# Designing a minibinder for a Legionellales cytidyltransferase-like protein

The target is a cytidyltransferase-like domain-containing protein from a Legionellales bacterium.

Target sequence: MTKKIHSIENLKKIIEKHKANKKKIVLCHGVFDLLHIGHIRHFNEAKNLGDILIVTVTPDQYVNKGPNRPVFPLATRMESLAALKAIDYVAGNNLNSATKLIKTLKPNIYCKGKDYKNYDKDFTGEIKKEALAVKSIGGRILHTKTELFSSSKIINETNLNLSNEQKTL

Starting binder sequence: SRKKEEFKKIIKEGIKEAKKEGYEKVRFKVELKDDKTFVDALFSVLEPNEEDILAWLEDGNMIFELDPEKNKLKN

Structure prediction before any mutation:
Amino acid sequence: MTKKIHSIENLKKIIEKHKANKKKIVLCHGVFDLLHIGHIRHFNEAKNLGDILIVTVTPDQYVNKGPNRPVFPLATRMESLAALKAIDYVAGNNLNSATKLIKTLKPNIYCKGKDYKNYDKDFTGEIKKEALAVKSIGGRILHTKTELFSSSKIINETNLNLSNEQKTL
Amino acid sequence: SRKKEEFKKIIKEGIKEAKKEGYEKVRFKVELKDDKTFVDALFSVLEPNEEDILAWLEDGNMIFELDPEKNKLKN
Repeated sequence: MTKKIHSIENLKKIIEKHKANKKKIVLCHGVFDLLHIGHIRHFNEAKNLGDILIVTVTPDQYVNKGPNRPVFPLATRMESLAALKAIDYVAGNNLNSATKLIKTLKPNIYCKGKDYKNYDKDFTGEIKKEALAVKSIGGRILHTKTELFSSSKIINETNLNLSNEQKTL
Repeated sequence: SRKKEEFKKIIKEGIKEAKKEGYEKVRFKVELKDDKTFVDALFSVLEPNEEDILAWLEDGNMIFELDPEKNKLKN
């Protein structure tokens, strides 16, 4: 087990110490079973939003993706994540609830990916529940943009010095 | 900090201009050395729980994109 892997309880204490030192905490949560370049970009982008990147992982028994899933057991998934430079801490989410996780860890930023249109479909209301949980603790939500292979062309005009240019579609 | 106050002004002006012109999105391009200061400035001027903010890396810079109508300035 690497130095980055902790229980939720220990991680709560670590976060409190970092926040006392004015560090900004970013939280990402997911299954993260079969890591690919989209995940790597997501974590690098999330790390740039704050000082400390924490990634929590859904335990095997709570993954509802059918037989032979997840492909990798929790410990293996956490070890793979811990090898990534952008990620400072990793924990299994034994709380079986993203909302409980958010309220327990109290990140400054809860960061989700926008890959595969997960934000466009909220079949169970989980995205709304997560947003309410983040609001309840005074945190903020940001989404990272995933790589889209066949995404439509977007004409964007961005200038140095943060000009007021923008685009519409 | 002085940099943070500069970013606050740029963000407020950018959002107000985008609303005036009827643009659907506004983008800010931020050097990596300034990305955390920019994030602090951004959230200091916006009402909480801004659901339409995207952030990504592009050519060594952080890009922040938001909907000026859905992300309300404080006050």

All structures and binding outcomes here are computed predictions, and none comes from an assay.

## The strand pairing and its neighbors

The first step is Asp35→Val/Asp52→Pro/Ile53→Leu. In the binder's second helix, Asp35 rests on target Asn48, while loop residue Asp52 has no lasting contact. Ile53, in the second strand, lies against target Leu142 and forms a backbone hydrogen bond with His143. Grafting these edits onto the starting design improves its predicted grip. The binder shifts: Val35 grazes Asn48 and Leu49, Pro52 meets His143, and Leu53 keeps its predecessor's contacts. Proline may steady the entry to the strand, but no edit can be credited alone. This variant becomes the parent, the best design so far, on which further edits are made.

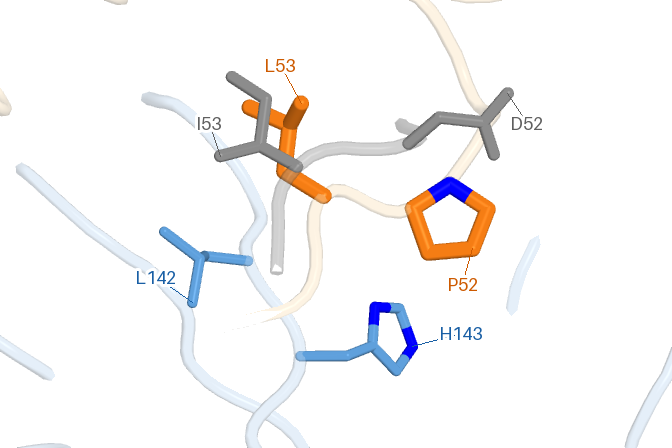
Ile53→Leu and Asp52→Pro beside target Leu142 and His143, with old side chains gray, new ones orange and target residues blue. The close-ups each come from a single predicted structure, whose polar contacts are dashed; the text goes by what most predictions agree on, which may be fewer bonds.

Next comes Glu24→Tyr/Asp40→Gly/Ala55→Glu. Binder Glu24 has no regular partner, Asp40 forms a salt bridge with target Lys24, and Ala55 touches target Leu142 while pairing its backbone with His143 and Lys145. Together, the edits appear to disfavor binding strongly in the prediction. No reliable bound arrangement emerges. Losing the salt bridge, weakening a helix with glycine and putting charge beside a leucine could all contribute.

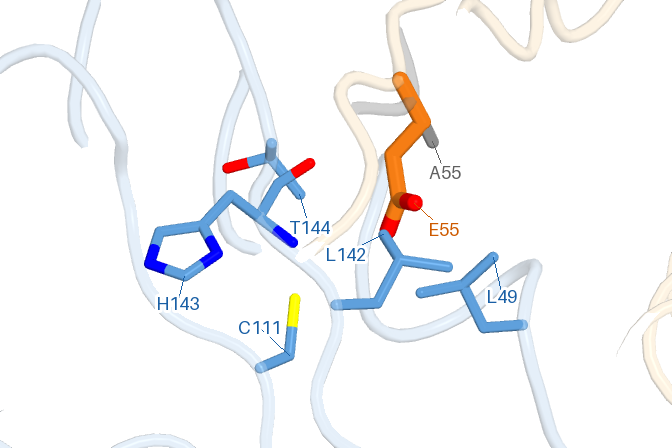
Ala55→Glu laid onto the parent's bound position, near target Leu49, Cys111 and Leu142.

Glu50→Ala changes a binder loop residue that has no persistent target contact. When it is applied, binding is expected to weaken relative to the parent. Ala50 finds no partner either, although the binder shifts. The contacts do not explain the loss.

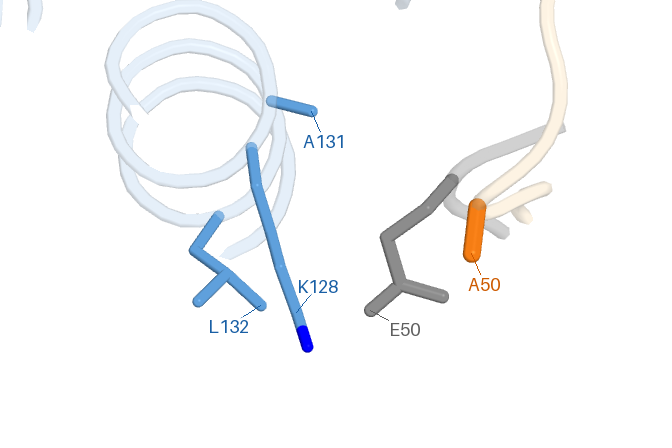
Glu50→Ala near target Lys128, Ala131 and Leu132.

In Ala18→Ile/Phe43→Asp/Ala55→Tyr, Ala18 is a first-helix residue that does not engage the target. Phe43, in the second helix, lies against target Ile109 and Arg140 and hydrogen-bonds to Arg140 through its backbone; Ala55 pairs with the target strand. Given these edits, the binder is predicted to bind worse. Ile18 remains uninvolved, Asp43 forms a salt bridge with Arg140 but leaves Ile109, and Tyr55 keeps the pairing while reaching target Glu45, Leu49 and Cys111. The binder shifts, and its Pro48 leaves Arg140. The new contacts may not repay the loss of the phenylalanine ring, or tyrosine may crowd the site.

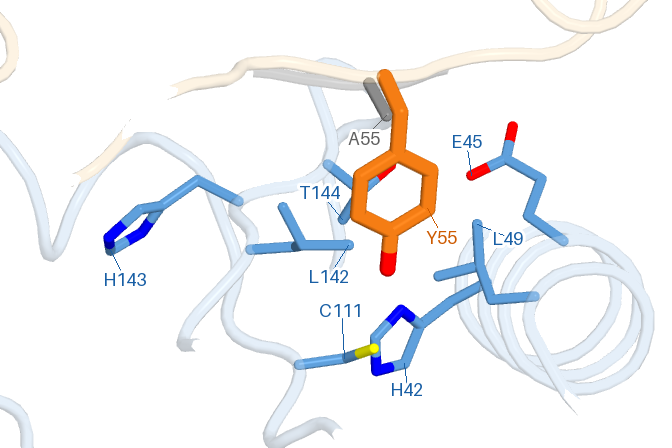
Ala55→Tyr among target Glu45, Leu49, Cys111 and Leu142 to Thr144.

## The first loop and second helix

Tyr23→Arg alters the loop after the binder's first helix, where the parent's tyrosine makes no steady target contact. The predicted effect on binding is a large improvement. The binder settles somewhat differently, yet Arg23 has no steady partner either. The contacts offer no explanation, though an indirect effect through charge or loop shape is possible. This variant becomes the parent.

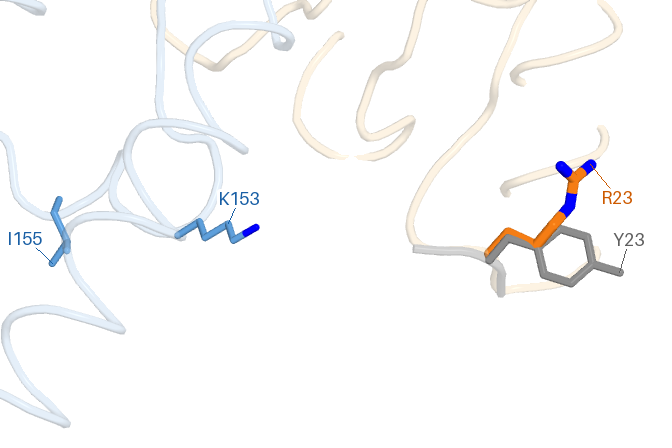
Tyr23→Arg, shown with target Lys153 and Ile155.

The following step is Lys36→Ser/Glu50→Met/Leu57→Val. Binder Lys36 now lies against target Gly50 and forms a salt bridge with Asp51. Binder Glu50 touches target Ala131, and Leu57 meets target Glu45 through packing and a backbone hydrogen bond. The variant is expected to bind far more weakly than the parent. Ser36 hydrogen-bonds to target Lys24 instead, Met50 spreads over Lys128, Ala131 and Leu132, and Val57 retains Glu45. The missing salt bridge is a plausible cause, though it is not isolated here.

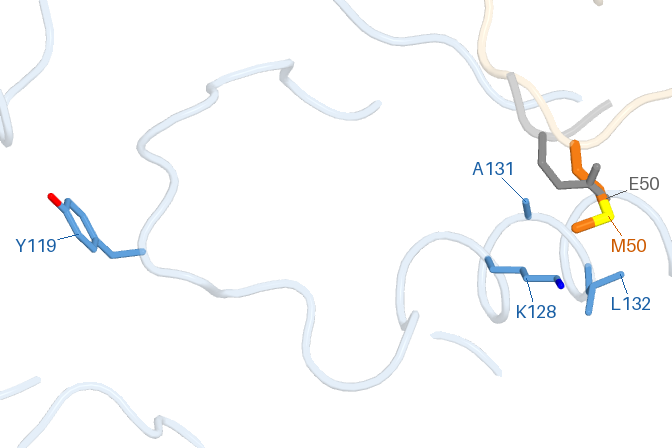
Glu50→Met near target Tyr119, Lys128, Ala131 and Leu132.

Lys36→Arg keeps the positive charge that faces target Gly50 and Asp51. Grafting it onto the parent loosens the predicted grip. Arg36 preserves both contacts, but binder Val35 leaves target Leu49 and Asp40 loses its salt bridge to target Lys24. The bulkier side chain may unsettle its helix neighbors, suggesting that shape matters here as well as charge.

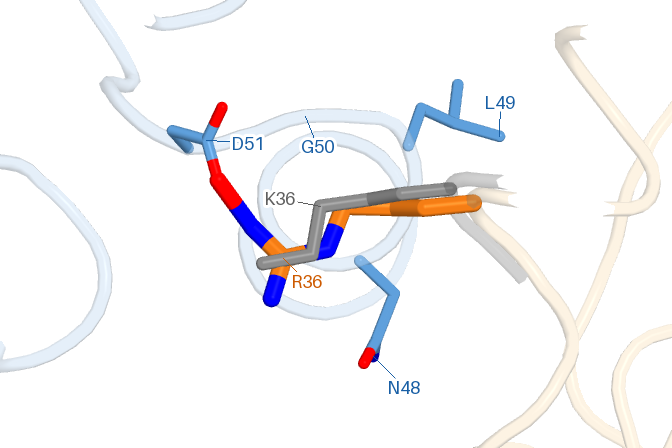
Lys36→Arg beside target Asn48, Leu49, Gly50 and Asp51.

## Aromatic side chains and nearby loops

Trp56→Phe shrinks the second-strand ring that rests on target Lys145. Taken on its own, it appears to disfavor binding in the modelled complex. Phe56 only brushes Lys145 and Glu45, and binder Ala55 loses its backbone hydrogen bond with Lys145. Tryptophan's broad face probably covers the lysine's hydrocarbon stem better, helping to hold this end of the strand pairing.

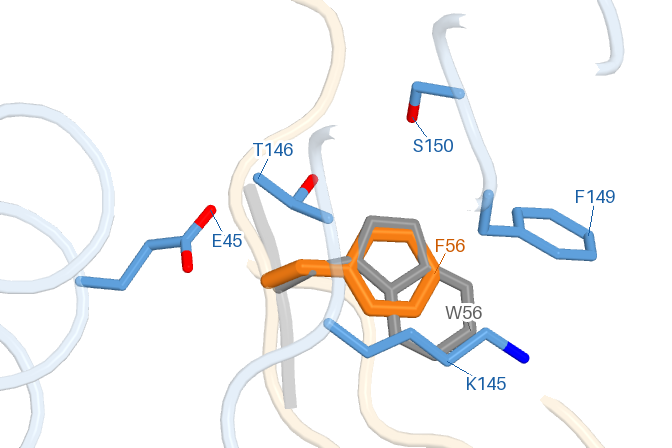
Trp56→Phe near target Glu45, Lys145 and Thr146.

Phe43→Leu replaces the binder ring lying against target Ile109 and Arg140. When it is applied, predicted binding weakens greatly. Leu43 still touches both, but the backbone hydrogen bonds from binder positions 43 and 46 to Arg140 disappear, and binder Pro48 leaves target Lys135. A new hydrogen bond from binder Asn49 to Arg140 does not seem to compensate. A flat ring may position the arginine in a way that neither leucine nor aspartate can.

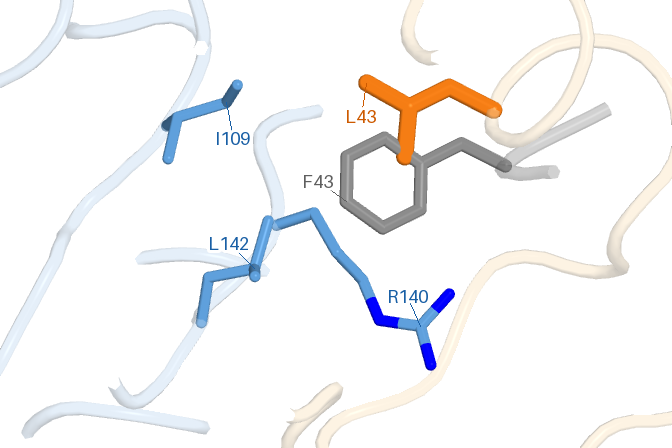
Phe43→Leu beside target Ile109, Arg140 and Leu142.

Lys25→Thr changes a binder loop residue with no sustained target contact. With this edit, the binder is expected to bind about as well as before. Thr25 also stays uninvolved, which may explain the tolerance. The parent keeps Lys25.

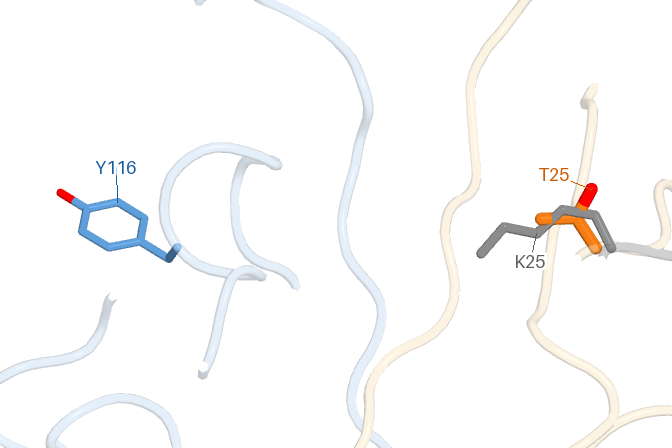
Lys25→Thr, shown with target Tyr116.

In Leu32→His/Glu50→Phe/Trp56→Glu, binder Leu32 in the second helix skims target Asn48, Glu50 touches Ala131, and Trp56 covers Lys145. The predicted effect, judged against the parent, is a large reduction in binding. The complex cannot be modelled with confidence. Glutamate might seem a natural partner for Lys145, but the earlier phenylalanine edit suggests that ring coverage matters there. The other edits may share responsibility.

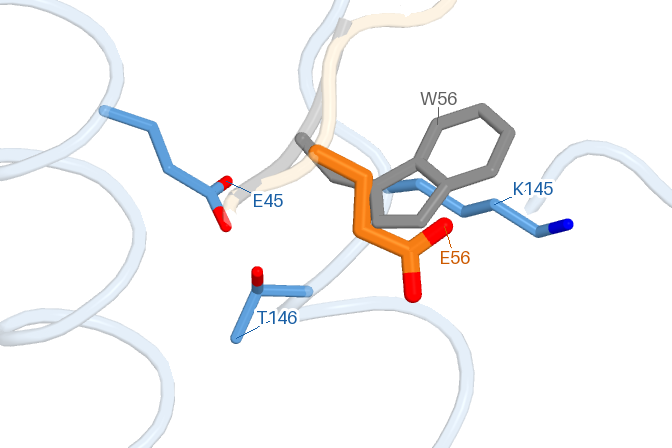
Trp56→Glu laid onto the parent's bound position, near target Glu45, Lys145 and Thr146.

## Around the target's Leu49 and Leu142

Val39→Glu puts charge on the binder's second helix, where valine lightly touches target Leu49 and Ile109. This variant is predicted to bind more weakly than the parent. Glu39 forms a salt bridge with target Lys24 and lies against Leu49, but binder Val35 leaves Leu49, Lys36 leaves Gly50, and Pro48 leaves Arg140. Holding a carboxylate beside a nonpolar patch may cost more than the salt bridge returns.

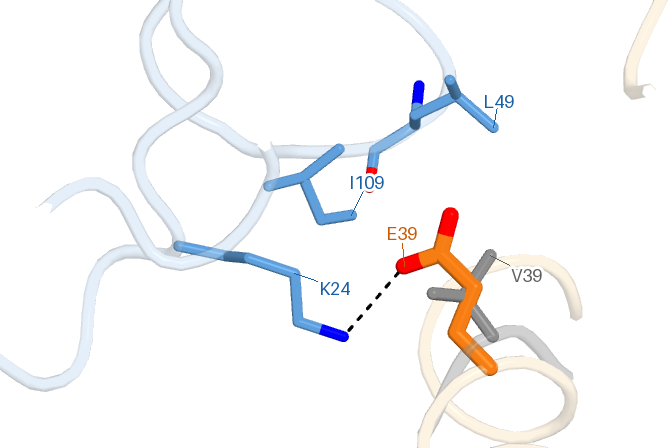
Val39→Glu among target Lys24, Leu49 and Ile109.

Leu54→Glu/Ala55→Glu/Phe64→Tyr changes the binder's sheet. Leu54 rests on target His143, Ala55 pairs with His143 and Lys145, and Phe64, in the third strand, contacts Leu49 and Leu142. Grafting these edits onto the parent greatly loosens its predicted grip. The binder docks differently: Glu54 forms a salt bridge with target Lys3, Glu55 hydrogen-bonds to His6, Ser7 and Asn10, and Tyr64 grazes Ser7. The more polar sheet probably no longer suits its original site.

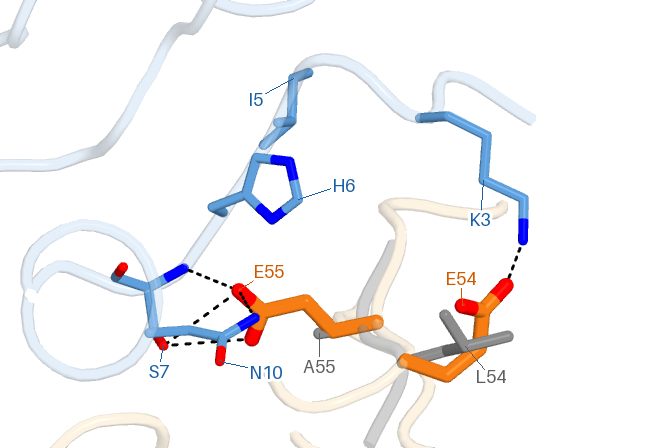
Ala55→Glu and Leu54→Glu, with the parent laid onto the new bound position, near target Lys3, His6, Ser7 and Asn10.

With Lys36→Pro/Met62→Val/Glu65→Gln, the residues replaced are the binder lysine paired with target Asp51, a third-strand methionine lying on Glu45 and Asn48, and a glutamate just reaching Lys145. Together, the edits are computed to disfavor binding strongly. No dependable complex is predicted. Proline removes the charge and may distort the helix, while valine lacks methionine's reach, but their effects cannot be separated.

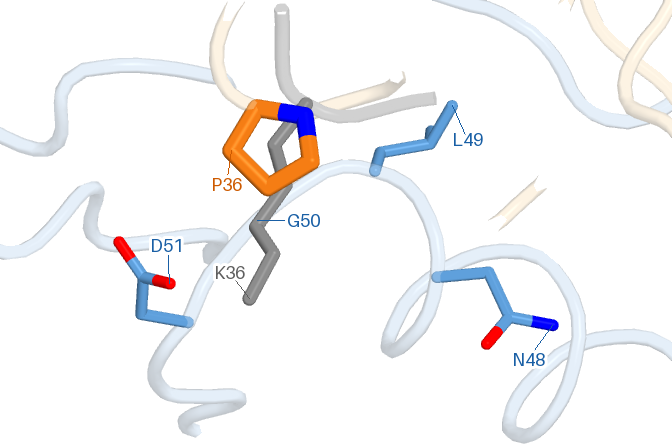
Lys36→Pro beside target Asn48, Leu49, Gly50 and Asp51.

In Glu47→Tyr/Glu50→Met/Phe64→Leu, binder loop residues Glu47 and Glu50 respectively graze target Arg140 and touch Ala131, while Phe64 spans Leu49 and Leu142. When these edits are applied, binding is expected to weaken sharply. The binder adopts another orientation, with no lasting partners for Tyr47 or Met50 and only a glancing contact between Leu64 and Leu49. Reduced nonpolar coverage and lost negative charge are both possible causes.

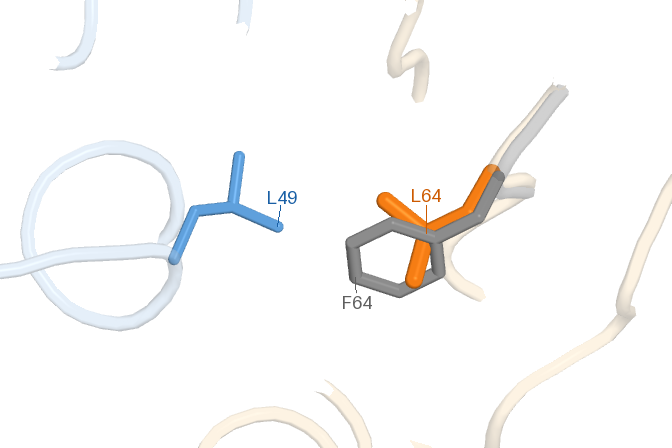
Phe64→Leu near target Leu49, with the parent laid onto the new bound position.

## What the target wants from a binder

The best design overall carries Tyr23→Arg/Asp35→Val/Asp52→Pro/Ile53→Leu. It is predicted to bind far better than the start, and its interface is modelled with confidence.

Final binder sequence: SRKKEEFKKIIKEGIKEAKKEGREKVRFKVELKDVKTFVDALFSVLEPNEEPLLAWLEDGNMIFELDPEKNKLKN

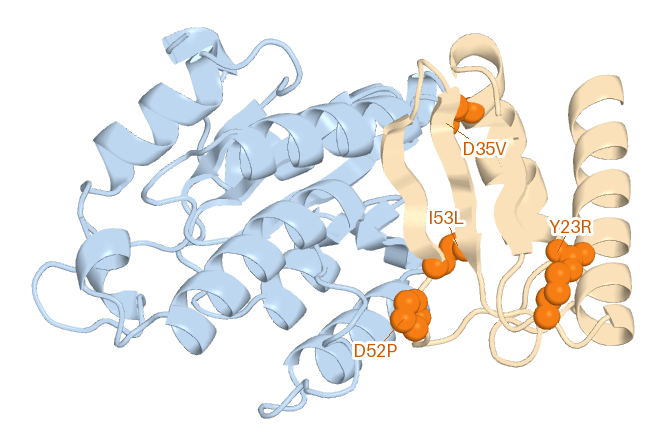
The final complex, with the target pale blue, the binder pale orange and side chains that differ from the start as orange spheres.

The predictions favor a binder strand whose backbone, at Leu53 and Ala55, pairs with target His143 and Lys145. Single edits support phenylalanine at binder position 43 against Ile109 and Arg140, tryptophan at 56 over Lys145, lysine at 36 facing Asp51, and valine over glutamate at 39. Arg23 and Glu50 are also favored, for reasons the contacts leave unclear.

Combined edits suggest, less firmly, keeping binder position 55 small, Asp40 opposite target Lys24, and nonpolar Leu54, Leu57, Met62 and Phe64 on the sheet. The predictions discourage shrinking the aromatic side chains, putting proline in the second helix, and placing acids near target Leu49 and Leu142, even when a new salt bridge is on offer.